The starting design is a nanobody (VHH) against a BrnT family toxin from the Terrabacteria group. Every structure and outcome here comes from computation, with no binding measured.

Target: MDVHQVFNGPMIINSDDREYYGENRWIGTGFLGNTIVVVVFTEKYKDTIRIISARKANKHERKEFEQELAYRLG

Starting design: QVQLVESGGGLAQAGGSLRLSCAASGRTLSIILWAWFRQPPGKEREFVAAGFNDFNLTYYADSVKGRFTISRDNAKNTVYLQMNSLKPEDTAVYYCAAWQLDPSSSGDYKYYWGQGTQVTVSS

Backbone model:
């Protein structure tokens, strides 16, 4: 499963407060396979996304993602 | 634009089954995710199930996994929620929703939801 495919669906994206000097990092949560994943990535150039890490979301993170999707529907 | 209409709700006994339908009309091409949500009495709306990747992939909330199945018909214009082993806590208004990719805006989606259908499960 190509982890980049997570960007093809809805995502919840927040800034990563563990930012390294000279580069912003983001934490995204989205659908991949039959599950929800958390990815850490950077945006070095306008057209380039570099994935730093990816893992399955834990139960708390899945619940948060599910709740945010429901909230966005209003 | 897309319009969604839910149907199939009603009264069921605990342990029973119902199948909800979500009829879609309009420009349904480029919808990337179909989902069901529900709002129990006096509670916030909560996620139930999603189908994506042309329904090759599905995801379920923990509370319904193994009991509920999301699916889509061959014409790709009706989405279903098969609800088995119903429990009183499944009582809610059920909403169908869709996320459509907006090619004119990077990373933005249009989303749609219907008016809901009531499901009541008695003990």
């Amino acid at each position: 499963m190509d982890v980049h495919q997570v960007f093809n669906g809805p995502m919840i994206i927040n800034s990563d407060d563990r930012e390294y000097y000279g580069e912003n990092r983001w934490i995204g949560t989205g659908f991949l396979g039959n599950t929800i994943v958390v990815v850490v990535f950077t945006e070095k150039y306008k057209d380039t996304i570099r994935i730093i890490s990816a893992r399955k979301a834990n139960k708390h993170e899945r619940k948060e993602f599910e709740q945010e999707l429901a909230y966005r529907l209003g | 634009q897309v319009q969604l209409v839910e149907s199939g709700g009603g009264l069921a006994q605990a342990g029973g089954s119902l199948r909800l339908s979500c009829a879609a009309s309009g420009r349904t091409l480029s919808i990337i995710l179909w989902a069901w949500f529900r709002q129990p009495p006096g509670k916030e709306r909560e996620f139930v199930a999603a189908g994506f990747n042309d329904f090759n992939l599905t995801y379920y909330a923990d509370s319904v996994k193994g009991r509920f199945t999301i699916s889509r018909d061959n014409a790709k214009n009706t989405v279903y929620l098969q609800m088995n082993s119903l429990k009183p806590e499944d009582t809610a208004v059920y909403y169908c929703a869709a996320w459509q990719l907006d090619p004119s805006s990077s990373g933005d989606y249009k989303y749609y939801w219907g008016q809901g259908t009531q499901v009541t499960v008695s003990s």

Numbering is sequential along each chain, rather than by an antibody scheme. The binder's CDR1 meets the target's G9–P10 loop, and CDR2 covers the stretch from target F31 to I36. CDR3 and the framework lie against the target's C-terminal helix and tail, from R62 to L73. Each trial modifies the parent, the best design so far. Changed residues are always the binder's, and their contacts the target's.

The first trial combines T58→Q, W99→I and Y111→T. T58 makes a backbone hydrogen bond to N34, W99 rests on P10 and L73, and Y111 on R72 and L73. The variant behaves in prediction as a severely compromised binder. It has no reliable pose, perhaps because both aromatics around L73 shrink at once.

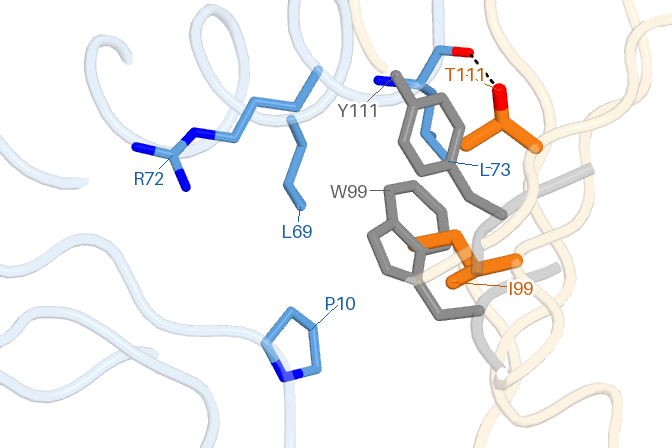
W99→I and Y111→T beside target P10, L69, R72 and L73, with old side chains gray, new ones orange and the target blue. Here and below, any dashes link polar atoms that lie close in one sampled model; the text counts only contacts that most of the models share.

Next come L57→S, T58→Q and Y59→Q, all in CDR2. L57 touches G33 and T58 bonds to N34, while Y59 lies against F31, T35, I36, R62 and E66 and hydrogen-bonds to E66. The variant looks like a far worse binder than the parent in the model. Its placement is uncertain, and losing the well-surrounded tyrosine is a plausible cause.

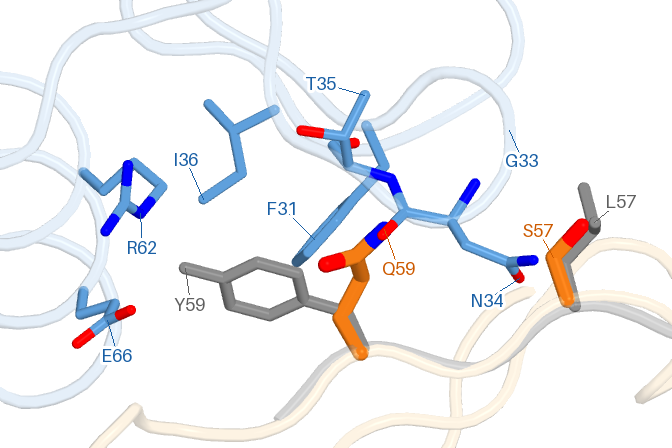
Y59→Q and L57→S, laid onto the parent's pose, near target F31, G33, N34 and E66.

L33→I is tried with Y59→L. Binder L33 sits on P10 and F31, and Y59 bridges the target's strands and helix. The changes are predicted to hurt binding badly. No dependable pose emerges. Leucine lacks tyrosine's flat ring and hydroxyl, though either change could be responsible.

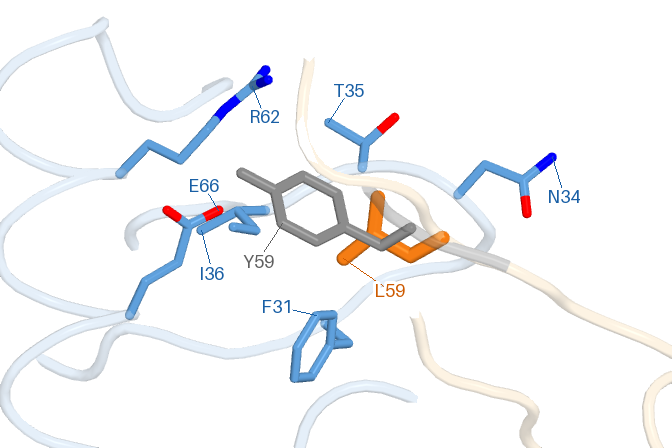
Y59→L near target F31, I36, R62 and E66.

The following trial makes I32→V, W99→R and Y111→W. I32 touches G9, while W99 and Y111 share L73. The substitutions sharply reduce predicted affinity. The complex cannot be placed with confidence, and one possible reason is that arginine brings charge to a nonpolar patch.

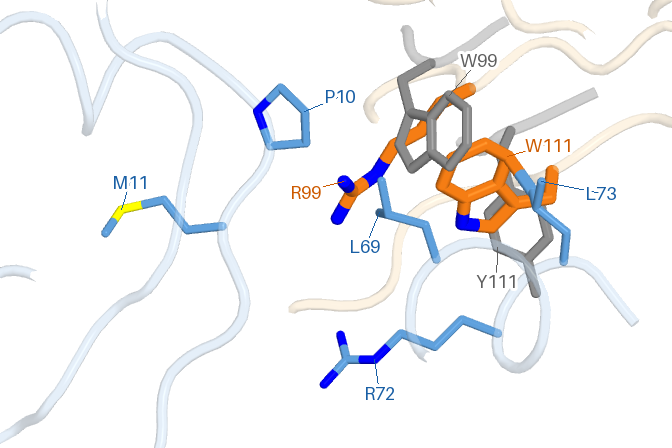
W99→R and Y111→W near target P10, L69, R72 and L73.

Now take I32→H, L57→V and Y109→H. I32 rests on G9, L57 on G33, and Y109 hydrogen-bonds to the G9 backbone. Binding is expected to be on par with the parent's, so the parent stays. H32 bonds to the N8 backbone, V57 still touches G33, and H109 has no lasting contact. The gain may offset the loss, or both may matter little.

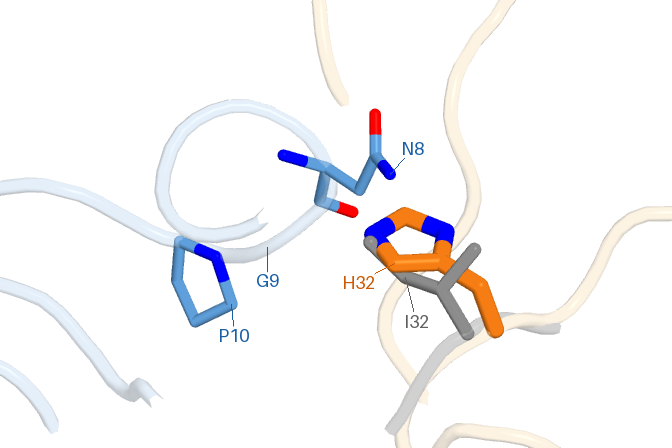
I32→H beside target N8, G9 and P10.

S104→T alters a CDR3 residue with no stable target contact. The variant is modelled as equivalent to the parent and is not kept. Threonine also stays clear of the target, so its extra methyl presumably has little to do.

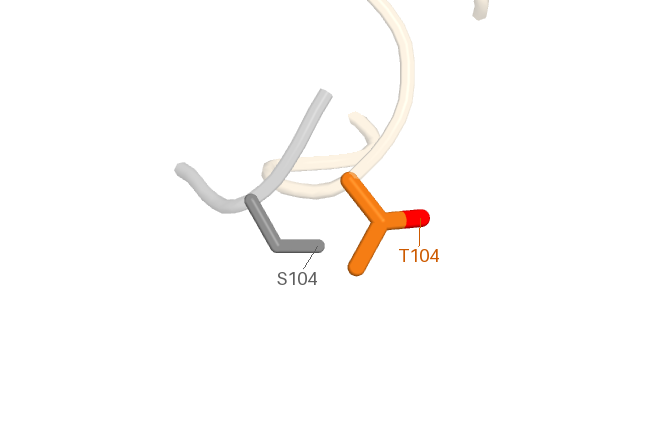
S104→T, with no target residue near enough to draw.

F52→L, Y59→F and Y111→H come together. F52 and Y59 both lean on F31, and Y111 on R72 and L73. In prediction, this looks like a much worse binder. There is no trustworthy pose. Phenylalanine cannot make Y59's hydrogen bond to E66, but the smaller side chains at 52 and 111 may also cost packing.

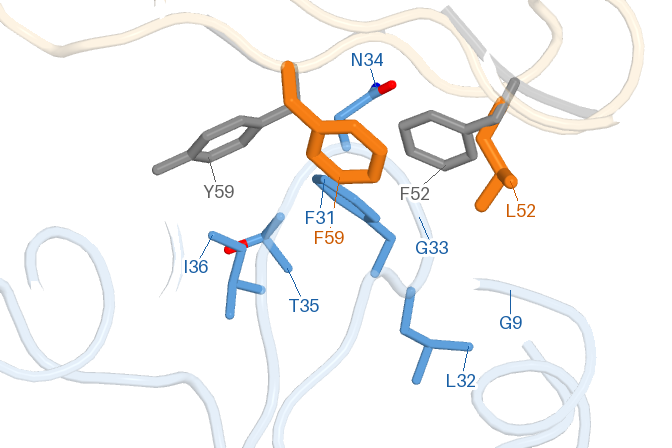
Y59→F and F52→L, laid onto the parent's pose, near target F31, G33, T35 and I36.

L57→F and W99→R replace the residue touching G33 and the ring on P10 and L73. The pair hurts predicted binding. The pose is again unresolved. Both variants carrying R99 fare poorly, which suggests a mismatch without isolating it.

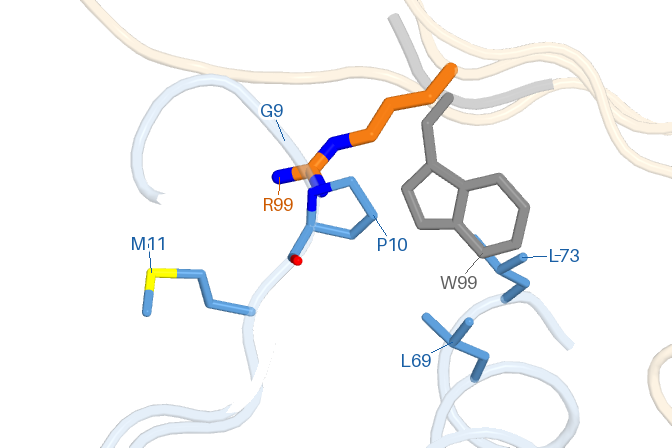
W99→R near target P10, L69 and L73.

L101→I changes a CDR3 residue that does not consistently reach the target. The substitution is neutral for computed affinity and is set aside. Isoleucine makes no steady contact either, which fits an exchange of similar side chains outside the interface.

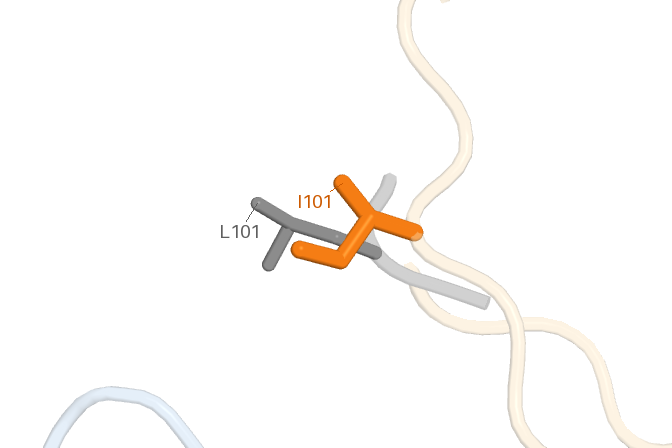
L101→I, with no target residue within drawing range.

Q100→E adds a negative charge at another CDR3 position without a persistent contact. The variant is expected to bind more strongly, and it becomes the parent. E100 also has no steady partner on the target, so contacts do not explain the gain.

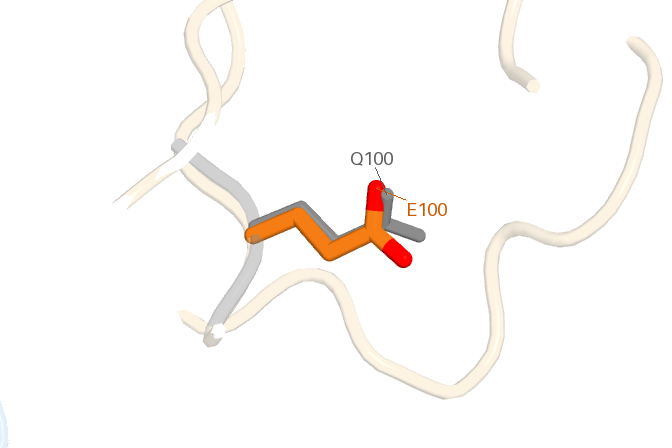
Q100→E, with no target residue close enough to show.

Y59→A, on its own, removes the ring that lies among F31, T35, I36, R62 and E66, along with its hydrogen bond. The variant behaves in the model as a greatly weakened binder. No convincing pose remains. Since nothing else changes, this is direct evidence that the modelled interface depends on the Y59 side chain.

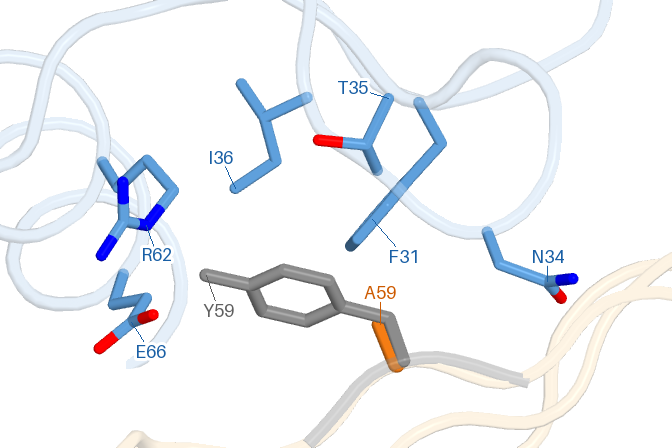
Y59→A, laid onto the parent's pose, near target F31, I36, R62 and E66.

W99→F, S106→I and Y109→W all fall in CDR3. In this parent, W99 touches P10, L69 and L73, S106 has no regular partner, and Y109 rests on G9 and P10 while bonding to the G9 backbone. The variant looks like a better binder in prediction, and all three changes carry forward. F99 keeps P10 and L73, I106 reaches F7 and I49, and W109 spans P10, M11, L69 and R72. Binder F47 and A50 also gain contact with F31, and L101 with N8. Broader nonpolar packing probably outweighs the lost hydrogen bond, though no single change can be credited.

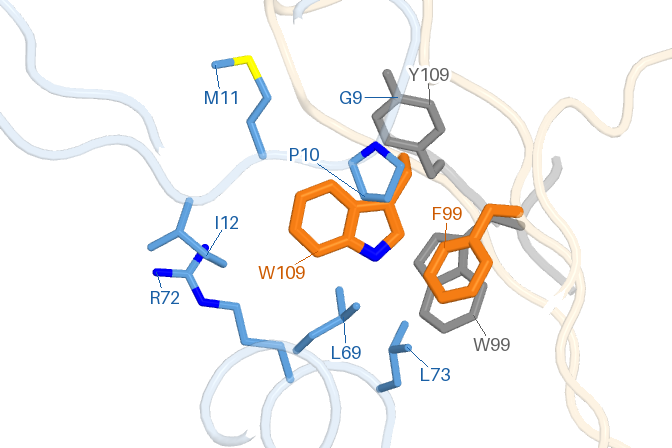
Y109→W and W99→F among target P10, M11, L69, R72 and L73.

Y59→H puts a smaller, more polar ring in place of the tyrosine between F31 and E66. The change is predicted to harm binding greatly. H59 still hydrogen-bonds to E66 and touches F31, I36 and R62, but no longer packs against T35 or E66. Binder F47 loses F31, and L101 loses N8. The hydrogen bond alone seems insufficient without tyrosine's size and fit.

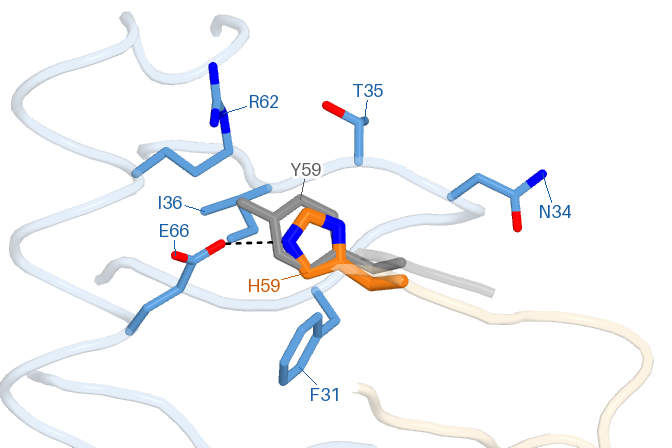
Y59→H near target F31, T35, I36, R62 and E66.

N56→K, Y59→L and L101→F follow. N56 only grazes N34, Y59 holds its usual site, and L101 now rests on N8 and G9. The substitutions greatly lower computed affinity. The pose is undetermined, and the other results at position 59 make the missing tyrosine the likeliest cause.

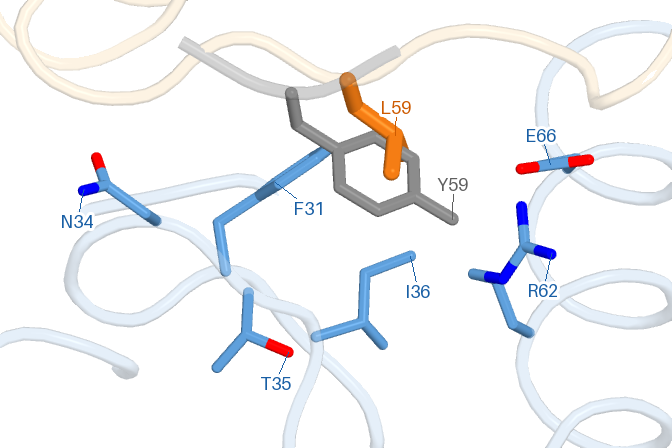
Y59→L near target F31, N34, I36 and E66.

L57→S is paired with G107→P. L57 touches M1 and G33, and G107 shares a backbone hydrogen bond with M11. Stronger binding is predicted, and this variant becomes the parent. S57 hydrogen-bonds to the G33 backbone, while P107 gives up the M11 bond and just brushes I13. Binder R45 gains a bond to the L73 backbone, F52 reaches target L32, and W109 loses M11. Serine may suit the exposed loop backbone and proline may stiffen CDR3, but their effects are not separated. The earlier poor variant with S57 also lacked Y59.

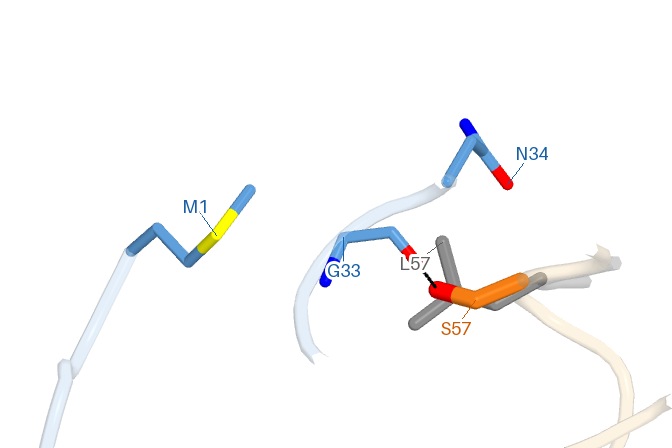
L57→S beside target M1, G33 and N34.

Consider L33→V, T58→G and Y111→S. Binder L33 touches P10 and F31, T58 bonds to N34, and Y111 covers L73 and bonds to the R72 backbone. The variant behaves as a poorer binder in the model and is dropped. V33 keeps its partners, but G58 barely reaches N34 and S111 loses steady contact. New contacts from binder I32 to N8, Y59 to N34 and W113 to L73 apparently do not compensate.

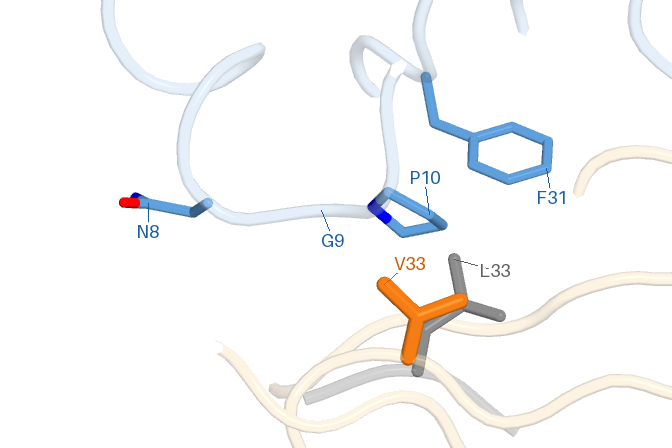
L33→V near target P10 and F31.

The best design carries L57→S, W99→F, Q100→E, S106→I, G107→P and Y109→W. It has a confidently modelled interface and is predicted to bind far better than the start.

Final design: QVQLVESGGGLAQAGGSLRLSCAASGRTLSIILWAWFRQPPGKEREFVAAGFNDFNSTYYADSVKGRFTISRDNAKNTVYLQMNSLKPEDTAVYYCAAFELDPSSIPDWKYYWGQGTQVTVSS

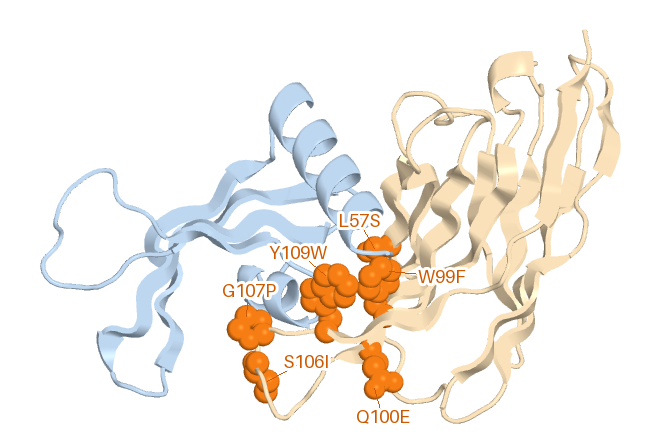
The final complex, with the target pale blue, the binder pale orange and side chains that differ from the start as orange spheres.

Above all, the predictions favor tyrosine at binder position 59, packed beside target F31 and hydrogen-bonded to E66. Binder L33, F47, A50 and F52 add nonpolar cover for F31. The target patch formed by P10, L69, R72 and L73 appears to want aromatics, supplied by binder F99, W109 and Y111, with F37 alongside. Polar contacts complete the interface: binder S57 and T58 to the target's G33–N34 loop, R45 to the backbone of target A70 and L73, and D62 in a salt bridge with target R62. E100 is favored without a visible partner, and I106 and P107 are supported only in combination. The predictions argue against replacing Y59 and, less firmly because those changes came in groups, against arginine at 99 or small polar side chains at 111.